# Fitting an antibody to a FeoA domain

The surface covered by this antibody Fv spans a helix, a neighbouring strand and the start of another helix on a FeoA domain from Bacillota. It mixes exposed hydrophobic side chains with charged ones.

Target sequence: MNVAQAKVGVSYIVNKINLTGALERRLEMLGMTSGVKLEVLNKKNHGAVILKVRGTRFAVGREIAEAIEIGGNKDE

Starting design: VH: EVQLQESGAELMKPGASVKISCKATGYTFTSFLIEWIKQRPGHSLEWIGEINPKTGKTYYNEKVKGKVTFTADASSNTAYMQLSSLTSEDSAVYYCARFLFDSAYWGQGTTLTVSS VL: DIELTQSPATLSVTPGDSVSLSCRASQSVGNVLHWYQQKSHESPRLLIKYASSRASGIPSRFSGSGSGTDFTLSINSVETEDFGVYFCQQAYSDVITFGGGTKLDIK

Computed backbone of the complex, before any changes:
């Protein structure tokens, strides 16, 4: 499943990021890599998703959200 | 609050080199990329490239290959852009910036004037 | 590189007028298109992110729309503080690019 399909108020584990270039570089700076926990804080009508990773809150658009593959809840 | 403070205006002769600084405050310097943008008078914004201040890894716009060099000093929270072999085409305002997906912070700009 | 073409180049209006500014991309950028305002002698200010979401502190008279290649910034009831240049930016591809700008002049 991907971040665009995620439920608000739920935390997930990042499985894979299907982005290249500037978008990938920005995600890597936030520590958005495989195995990292993210929280889905809110979703907007146009597909934007508000995320929290390692204490940093930011919004991503639909194309970015669709490119972030996530796993179900894991306790680790 | 996040702030990017650039070095002051520069007046340079053709053929010289110049180094523009960008000091970051209000956040963890090594956790975000620093972008560099050029704006010639009456022209739009041109992305020059970026540096990862933690690793020193850089990515340059192909159009400026060989013209610019980025460095960063984590101990002083400062990023640098060096321009070499200056020409009148390098006369511009140069911004450093921190782009995150849903926010952007810009330095105040450094005016570079290259004249004979 | 993805080219962004803005139109018109200059738009002269009276306060209270409503306007629309166009940005067209040479290939799809999805919704990864942002709008900036730049006033004389200032650095750019983020207005609209992801084609349609206002940045923090931006008045509701600013709105954005579009996806793919065609994008519009709308300003309802222009105020005197709105004069300046407006740029679109794509951050979809490896190379970040900006449009040529639309200058909004107050009559």
């Amino acid at each position: 499943m991907n971040v665009a399909q995620a439920k608000v108020g739920v935390s997930y584990i990042v499985n894979k990021i299907n982005l290249t270039g500037a978008l990938e570089r920005r995600l890597e700076m936030l520590g958005m890599t495989s195995g990292v926990k993210l929280e889905v804080l809110n979703k907007k009508n146009h597909g934007a998703v508000i995320l929290k990773v390692r204490g940093t809150r930011f919004a991503v658009g639909r194309e970015i959200a669709e490119a972030i593959e996530i796993g179900g809840n894991k306790d680790e | 609050e996040v702030q990017l403070q650039e070095s002051g205006a520069e007046l340079m002769k053709p053929g010289a080199s110049v180094k523009i600084s960008c000091k970051a405050t209000g956040y963890t310097f090594t956790s975000f990329l620093i972008e560099w943008i050029k704006q010639r008078p009456g022209h739009s914004l041109e992305w020059i490239g970026e540096i990862n201040p933690k690793t020193g890894k850089t990515y340059y716009n192909e159009k400026v290959k060989g013209k610019v060099t980025f460095t960063a000093d984590a101990s002083s929270n400062t990023a640098y852009m060096q321009l070499s072999s200056l020409t009148s085409e390098d006369s511009a305002v140069y911004y450093c910036a921190r782009f995150l997906f849903d926010s952007a912070y810009w330095g105040q700009g450094t005016t570079l004037t290259v004249s004979s | 590189d993805i080219e962004l073409t803005q139109s018109p180049a200059t738009l002269s209006v009276t306060p209270g007028d409503s306007v629309s500014l166009s940005c067209r991309a040479s290939q799809s950028v999805g919704n990864v298109l942002h709008w900036y305002q730049q006033k004389s002698h200032e650095s750019p200010r983020l207005l609209i992110k992801y084609a349609s979401s206002r940045a923090s502190g931006i008045p509701s008279r600013f709105s954005g729309s579009g996806s793919g290649t065609d994008f519009t910034l709308s300003i309802n009831s222009v105020e005197t503080e709105d004069f300046g240049v407006y740029f679109c930016q794509q951050a979809y591809s490896d190379v970040i690019t900006f449009g040529g700008g639309t200058k909004l002049d107050i009559k």

Residues are numbered sequentially along each chain. Antibody residues are marked heavy-chain or light-chain, and all others belong to the target. Every structure and outcome here is computed, and none has been confirmed by experiment. Each design is made from, and compared with, the best so far, called the working design.

## The strand and the edges of the site

Problem: What follows from heavy-chain D102W in CDR-H3 together with light-chain I96W in CDR-L3?

Solution: The pair is predicted to impair binding. Heavy-chain D102 lies against F58 and A59 and hydrogen-bonds to the A59 backbone, while light-chain I96 only grazes R26. The variant cannot be placed reliably. Lost hydrogen bonding or crowding by either tryptophan could be responsible.

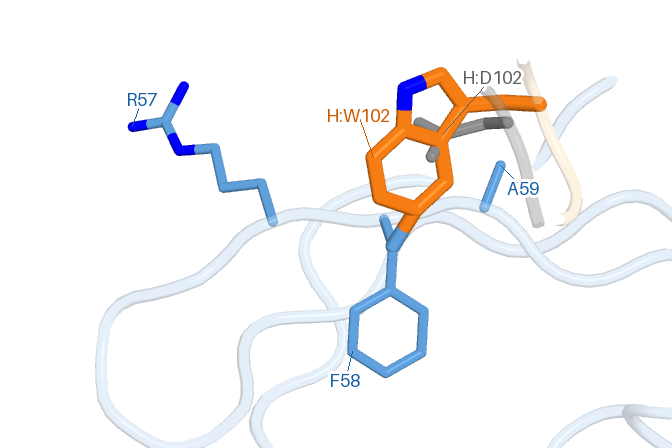
Heavy-chain D102W beside R57, F58 and A59, with the old side chain gray, the new one orange and target residues blue. Only one of the repeated predictions is pictured each time, with dashes for its possible hydrogen bonds; a bond that most other predictions lack is treated as absent in the text.

Problem: How does light-chain Y50A in CDR-L2 affect the interface?

Solution: Predicted binding is essentially unchanged, so the tyrosine stays. Its ring covers V60, G61 and I64, which alanine does not reach, and light-chain N31 also loses its bond to E63. A new salt bridge from heavy-chain E50 to R26 and a contact from light-chain Y92 to L23 may compensate.

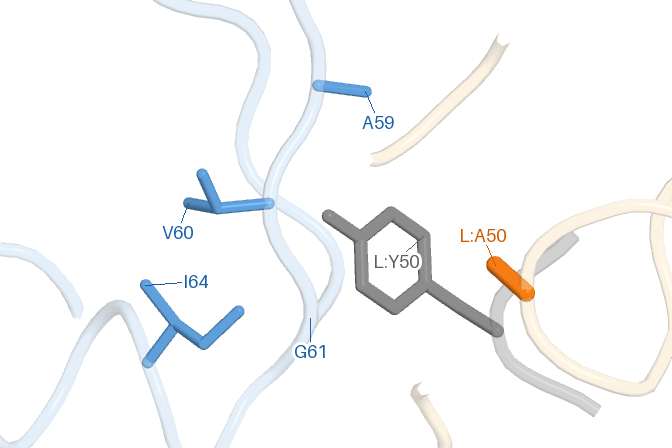
Light-chain Y50A near A59, V60, G61 and I64.

Problem: What comes of combining heavy-chain Y59H in CDR-H2 with light-chain N31G in CDR-L1?

Solution: No clear gain or loss is predicted, and neither is kept. Histidine rests against R25 as tyrosine does, suggesting that another flat ring can serve. Glycine only brushes E63, giving up the backbone hydrogen bond made by light-chain N31.

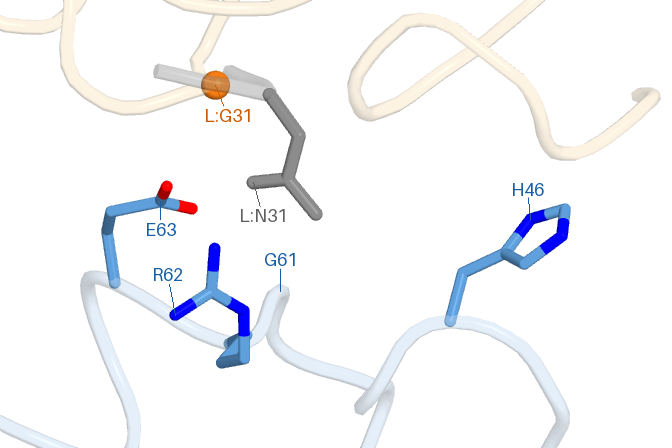
Light-chain N31G near H46, G61, R62 and E63.

Problem: What happens with heavy-chain Y59T alone?

Solution: This design is expected to be a weaker binder. Tyrosine offers R25 a broad face, whereas threonine is short and branched. The variant has no dependable modelled position, but the contrast with histidine suggests that a ring is useful beside this arginine.

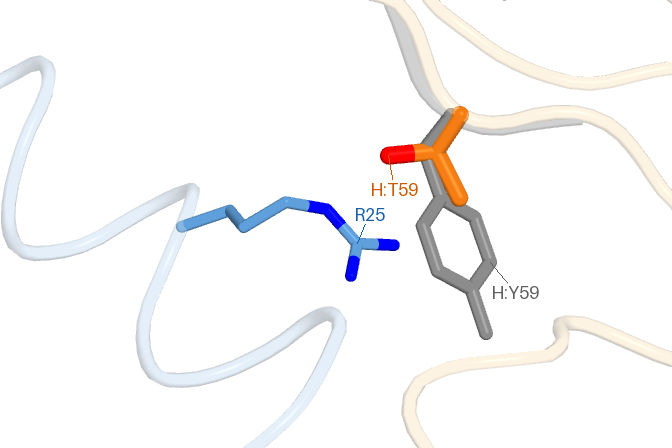
Heavy-chain Y59T beside R25, with the variant laid onto the earlier design's pose.

## The helix bearing L23 and R26

Problem: What is the effect of light-chain N31S in CDR-L1 with light-chain A91I in CDR-L3?

Solution: The result is a large predicted gain, and this becomes the working design. Serine hydrogen-bonds to E63, previously held by the asparagine's backbone; a hydroxyl suits a carboxylate partner. Isoleucine settles against hydrophobic L23, which alanine hardly reaches.

Elsewhere, heavy-chain E50 gains a salt bridge to R26, the heavy-chain F99 backbone bonds to R26, and light-chain S93 forms a backbone-to-backbone hydrogen bond with A22. The whole helix seems better seated, though neither substitution can be credited alone.

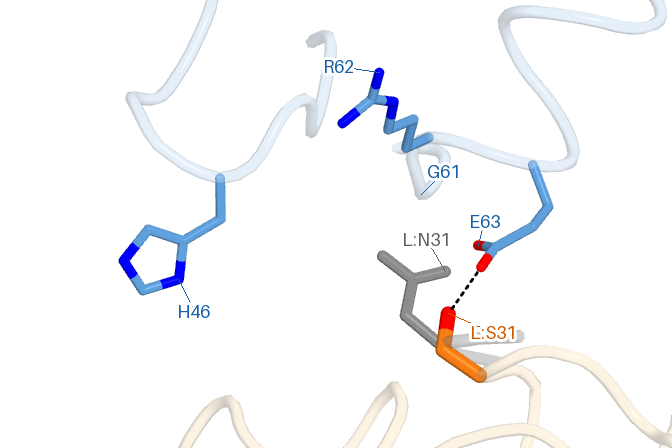
Light-chain N31S near H46, G61, R62 and E63.

Problem: How does the design fare with heavy-chain F99P and F101H, both in CDR-H3?

Solution: They are predicted to weaken binding greatly, and the complex becomes uncertain. Heavy-chain F101 normally nestles among L23, R26, L27, F58, V60 and I64, a largely hydrophobic patch that probably suits polar histidine poorly. Proline may also distort the backbone that bonds to R26.

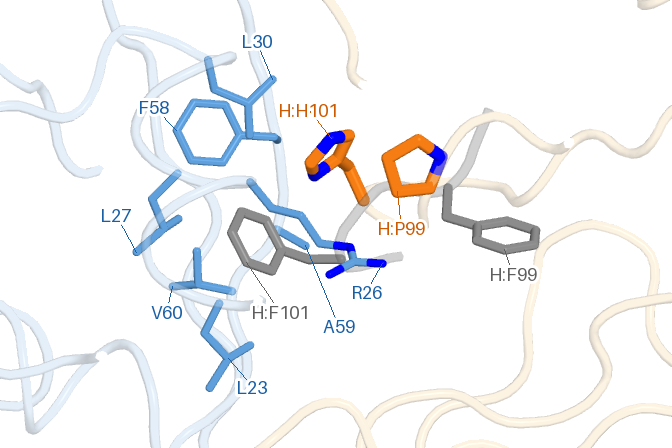
Heavy-chain F101H and F99P near L23, R26, L27, F58 and V60.

Problem: What do light-chain I91Y and I96F do in CDR-L3?

Solution: A large loss is predicted. Tyrosine keeps the L23 contact, and phenylalanine presses against A22 and R26, which light-chain I96 only skims. However, the backbone bond between light-chain S93 and A22 disappears. The added bulk may push the loop out of register with the helix.

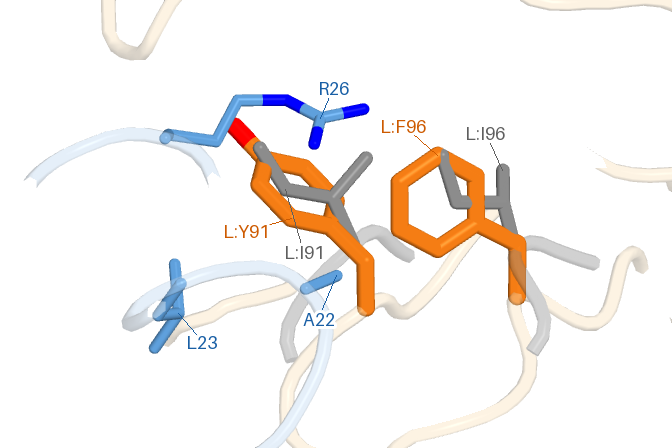
Light-chain I91Y and I96F beside A22, L23 and R26.

## Around E63 and the neighbouring strand

Problem: What results from heavy-chain E35G in CDR-H1 with light-chain G30I in CDR-L1?

Solution: Predicted binding holds about level, so the working design stands. Removing heavy-chain E35 sacrifices a salt bridge to R26. Meanwhile, isoleucine leans on E63, which glycine scarcely meets, and heavy-chain F32 picks up L30. These effects may cancel, so the salt bridge is not necessarily expendable.

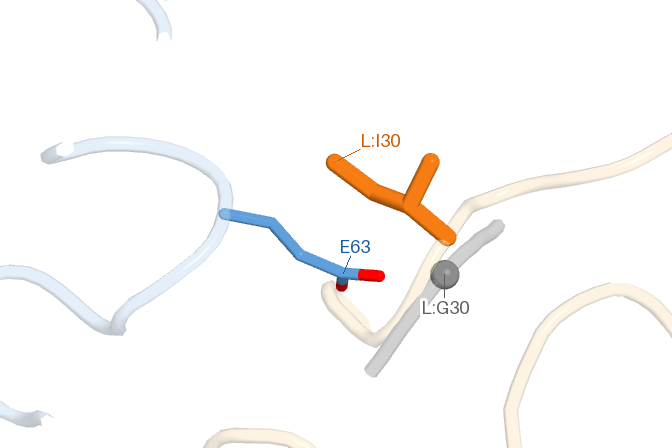
Light-chain G30I beside E63.

Problem: How does light-chain G30W fare on its own?

Solution: It is predicted to improve binding and joins the working design. Where glycine offers only a faint touch on E63, tryptophan spreads across both E63 and the loop residue L19. Covering this extra surface plausibly outweighs the loosened contact between light-chain I91 and L23.

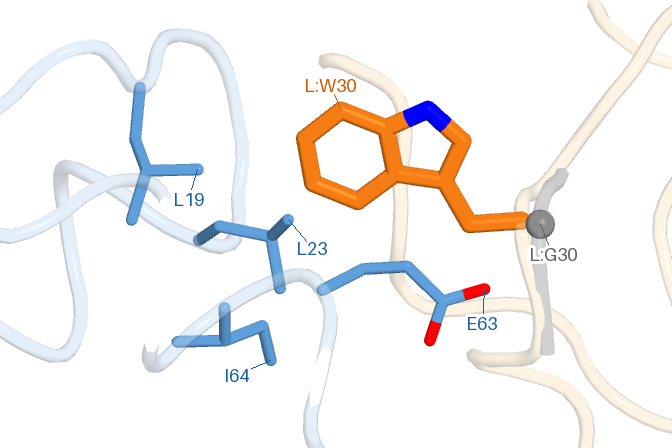
Light-chain G30W near L19, L23, E63 and I64.

Problem: What if heavy-chain F101L and light-chain W30L are made together?

Solution: The outcome is a predicted loss. Heavy-chain L101 retains R26, L27 and F58 but loses L23, V60 and I64, while light-chain L30 keeps E63 but misses L19. Heavy-chain L100 also leaves R26. Although light-chain V32 and I91 move against L23, leucine appears too small at one or both substituted sites.

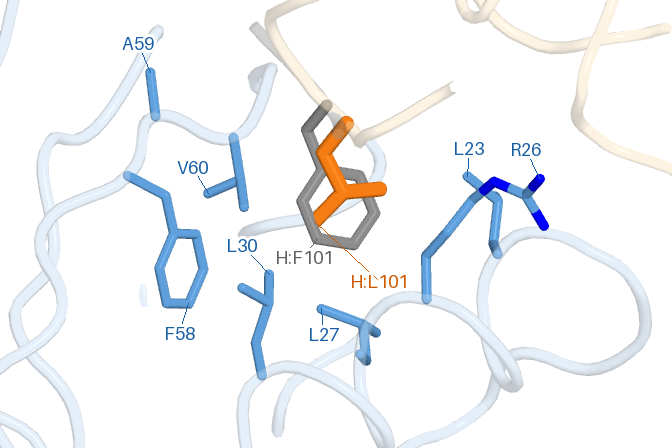
Heavy-chain F101L near L23, R26, L27, F58 and V60.

Problem: What follows from light-chain Y50F in CDR-L2 with light-chain D94S in CDR-L3?

Solution: The pair is predicted to strengthen binding, giving a new working design. Phenylalanine stays on V60 and G61, without the tyrosine's I64 contact or its hydrogen bond to the A59 backbone. Serine keeps the backbone bond to R25 but drops the aspartate's packing and hydrogen bond at G21.

The contacts do not explain this gain. One possibility is that a hydroxyl or charge costs more to strip of water than its bond repays.

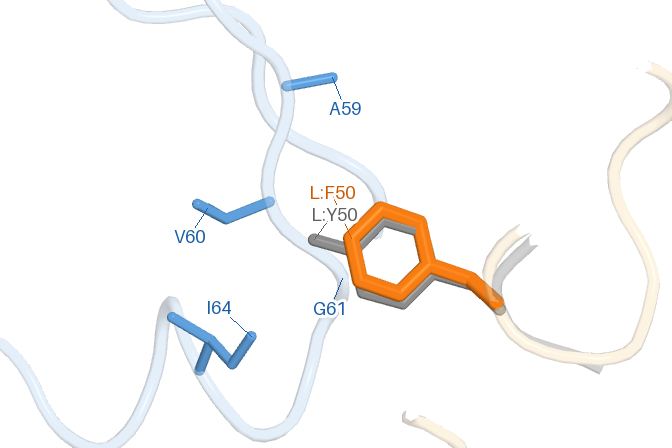
Light-chain Y50F near A59, V60, G61 and I64.

## The helical face from R25 to L30

Problem: How do heavy-chain L33M in CDR-H1 and D102V in CDR-H3 affect the design?

Solution: It is expected to be a much weaker binder. Heavy-chain L33 spans R25, R26 and M29, but methionine holds only M29. Valine cannot replace the aspartate's side-chain bond to the A59 backbone and falls away from the strand. The backbone bonds from heavy-chain F99 to R26 and light-chain S93 to A22 also go, suggesting a wider shift that either substitution could cause.

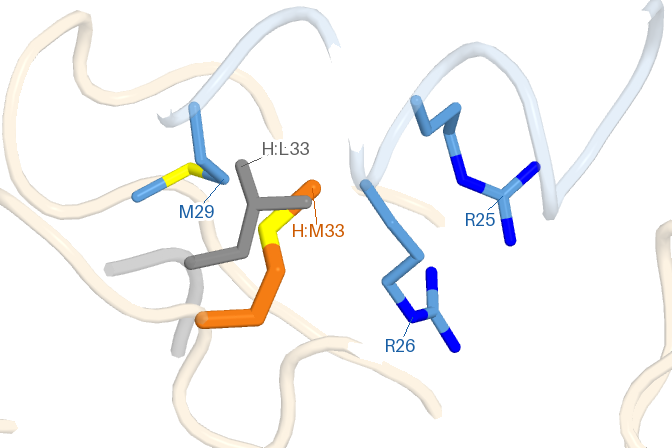
Heavy-chain L33M beside R25, R26 and M29.

Problem: What does light-chain I91W do by itself?

Solution: It is predicted to impair binding severely. Isoleucine now sits only loosely by A22, L23 and R26, and tryptophan makes firmer contact with L23 and R26. Heavy-chain E50 draws closer to R25, but heavy-chain L100 loses R26. The large ring probably disturbs the neighbouring fit more than it adds.

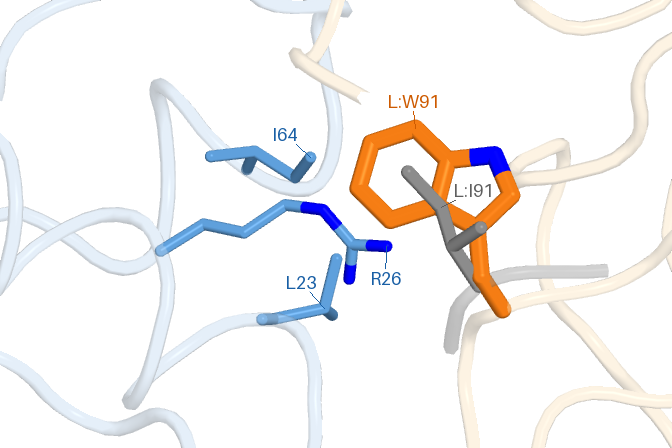
Light-chain I91W near L23, R26 and I64.

Problem: What comes of heavy-chain L100P with F101Y in CDR-H3?

Solution: A large predicted loss follows. Proline makes a backbone bond to R26 but gives up leucine's packing against R26, L30 and F58. Tyrosine bonds to the R26 backbone and contacts R26, L30 and F58, abandoning L23, L27, V60 and I64. Heavy-chain D102 also releases A59. The new hydrogen bonds seem a poor exchange for the hydrophobic fit.

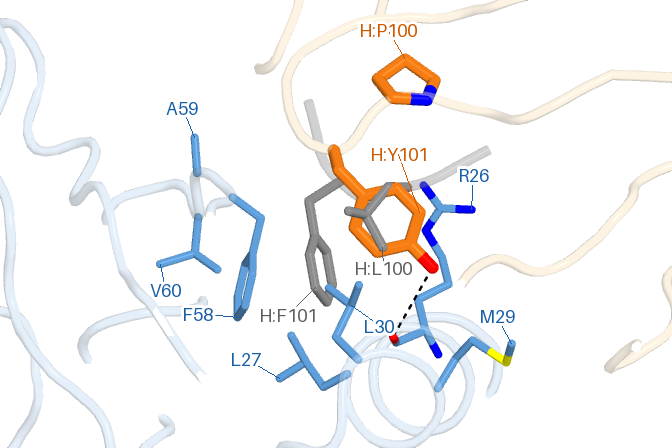
Heavy-chain F101Y and L100P near R26, L27, L30, F58 and V60.

Problem: What is the effect of heavy-chain S31T in CDR-H1?

Solution: Binding is predicted to stay much the same, and serine is retained. Serine just grazes M29, and threonine's extra methyl adds only a glancing touch on L30. The position seems too peripheral for so small a change to matter.

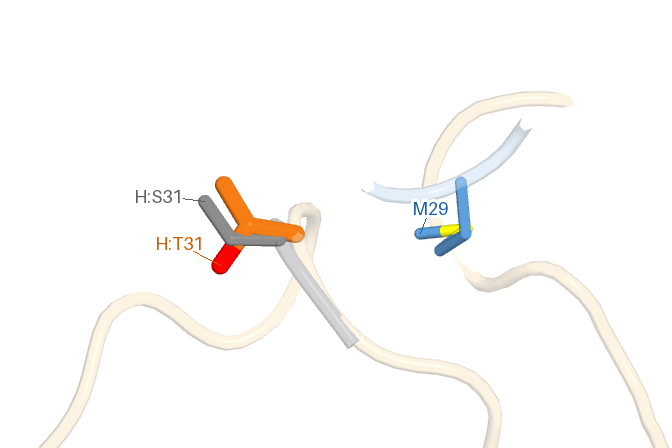
Heavy-chain S31T beside M29.

Problem: How does heavy-chain F32W in CDR-H1 fare alongside light-chain I91V?

Solution: Together they are predicted to weaken binding sharply. Heavy-chain F32 rests on T56, whereas tryptophan moves onto R26, M29 and L30. Heavy-chain L100 loses R26, L30 and F58, possibly displaced by the larger ring. Valine meets R26 more firmly than light-chain I91 does, and its share in the outcome cannot be separated.

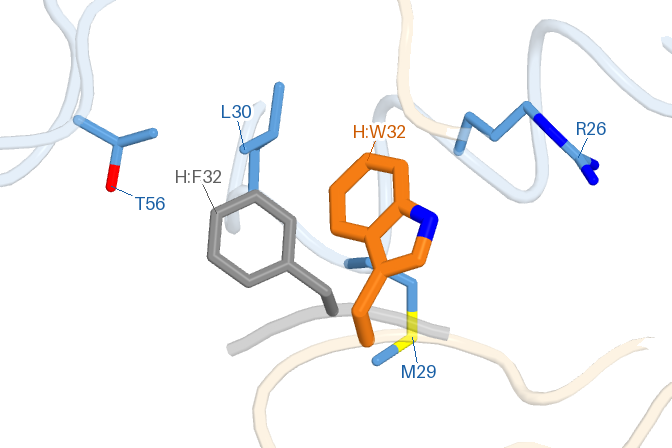
Heavy-chain F32W near R26, M29, L30 and T56.

Problem: What happens when heavy-chain Y59F in CDR-H2 accompanies heavy-chain F99P in CDR-H3?

Solution: This design is expected to be a far weaker binder. Phenylalanine preserves the ring contact with R25, while proline touches R26 without the former backbone bond. Heavy-chain F32, L33 and L100 lose T56, R25 and R26, respectively. Proline is the likelier cause, given its restricted backbone, but it is never tested alone.

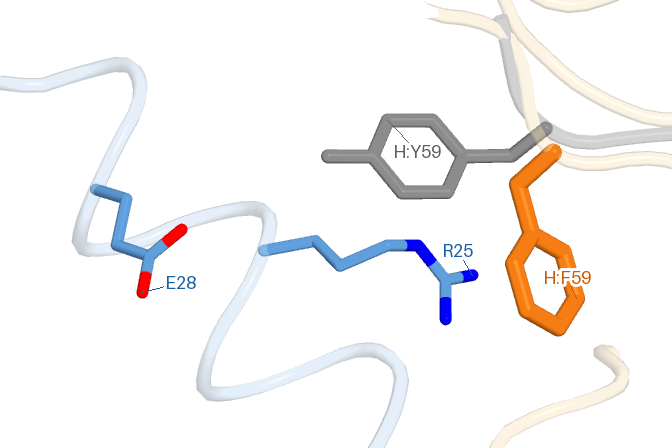
Heavy-chain Y59F near R25 and E28.

## The interface as a whole

The best design carries light-chain G30W, N31S, Y50F, A91I and D94S, with the heavy chain unchanged. Its interface is modelled with confidence, and it is expected to be a much stronger binder than the starting design.

Final design: VH: EVQLQESGAELMKPGASVKISCKATGYTFTSFLIEWIKQRPGHSLEWIGEINPKTGKTYYNEKVKGKVTFTADASSNTAYMQLSSLTSEDSAVYYCARFLFDSAYWGQGTTLTVSS VL: DIELTQSPATLSVTPGDSVSLSCRASQSVWSVLHWYQQKSHESPRLLIKFASSRASGIPSRFSGSGSGTDFTLSINSVETEDFGVYFCQQIYSSVITFGGGTKLDIK

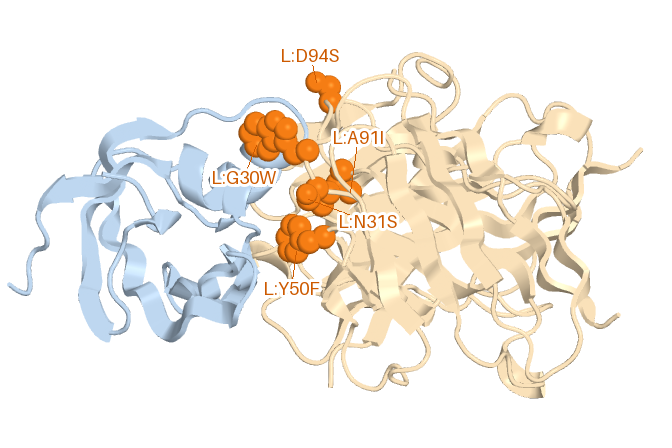
The final complex, with the target pale blue, the antibody pale orange and side chains that differ from the start as orange spheres.

The predictions favor a hydrophobic centre, with heavy-chain F101 among L23, L27, F58, V60 and I64, and heavy-chain L100 against L30 and F58. Beside it, R25 and R26 pair with acidic heavy-chain E50, and R26 also with heavy-chain E35. Heavy-chain L33 and a ring at heavy-chain position 59 supply packing for the arginines, while heavy-chain D102 holds the strand's backbone at A59.

On the light chain, they favor tryptophan at position 30 to cover L19 and E63. Serine at 31 with isoleucine at 91 is favored as a pair, as is phenylalanine at 50 with serine at 94.

They argue against tryptophan at light-chain position 91 and threonine at heavy-chain position 59. On the evidence of paired substitutions, they also discourage proline in CDR-H3, smaller or more polar replacements for heavy-chain F101, hydrophobic replacements for heavy-chain D102, and larger rings at heavy-chain position 32 or light-chain position 96. Added bulk is favored at the open edge by L19, but not where it crowds the loops around R26.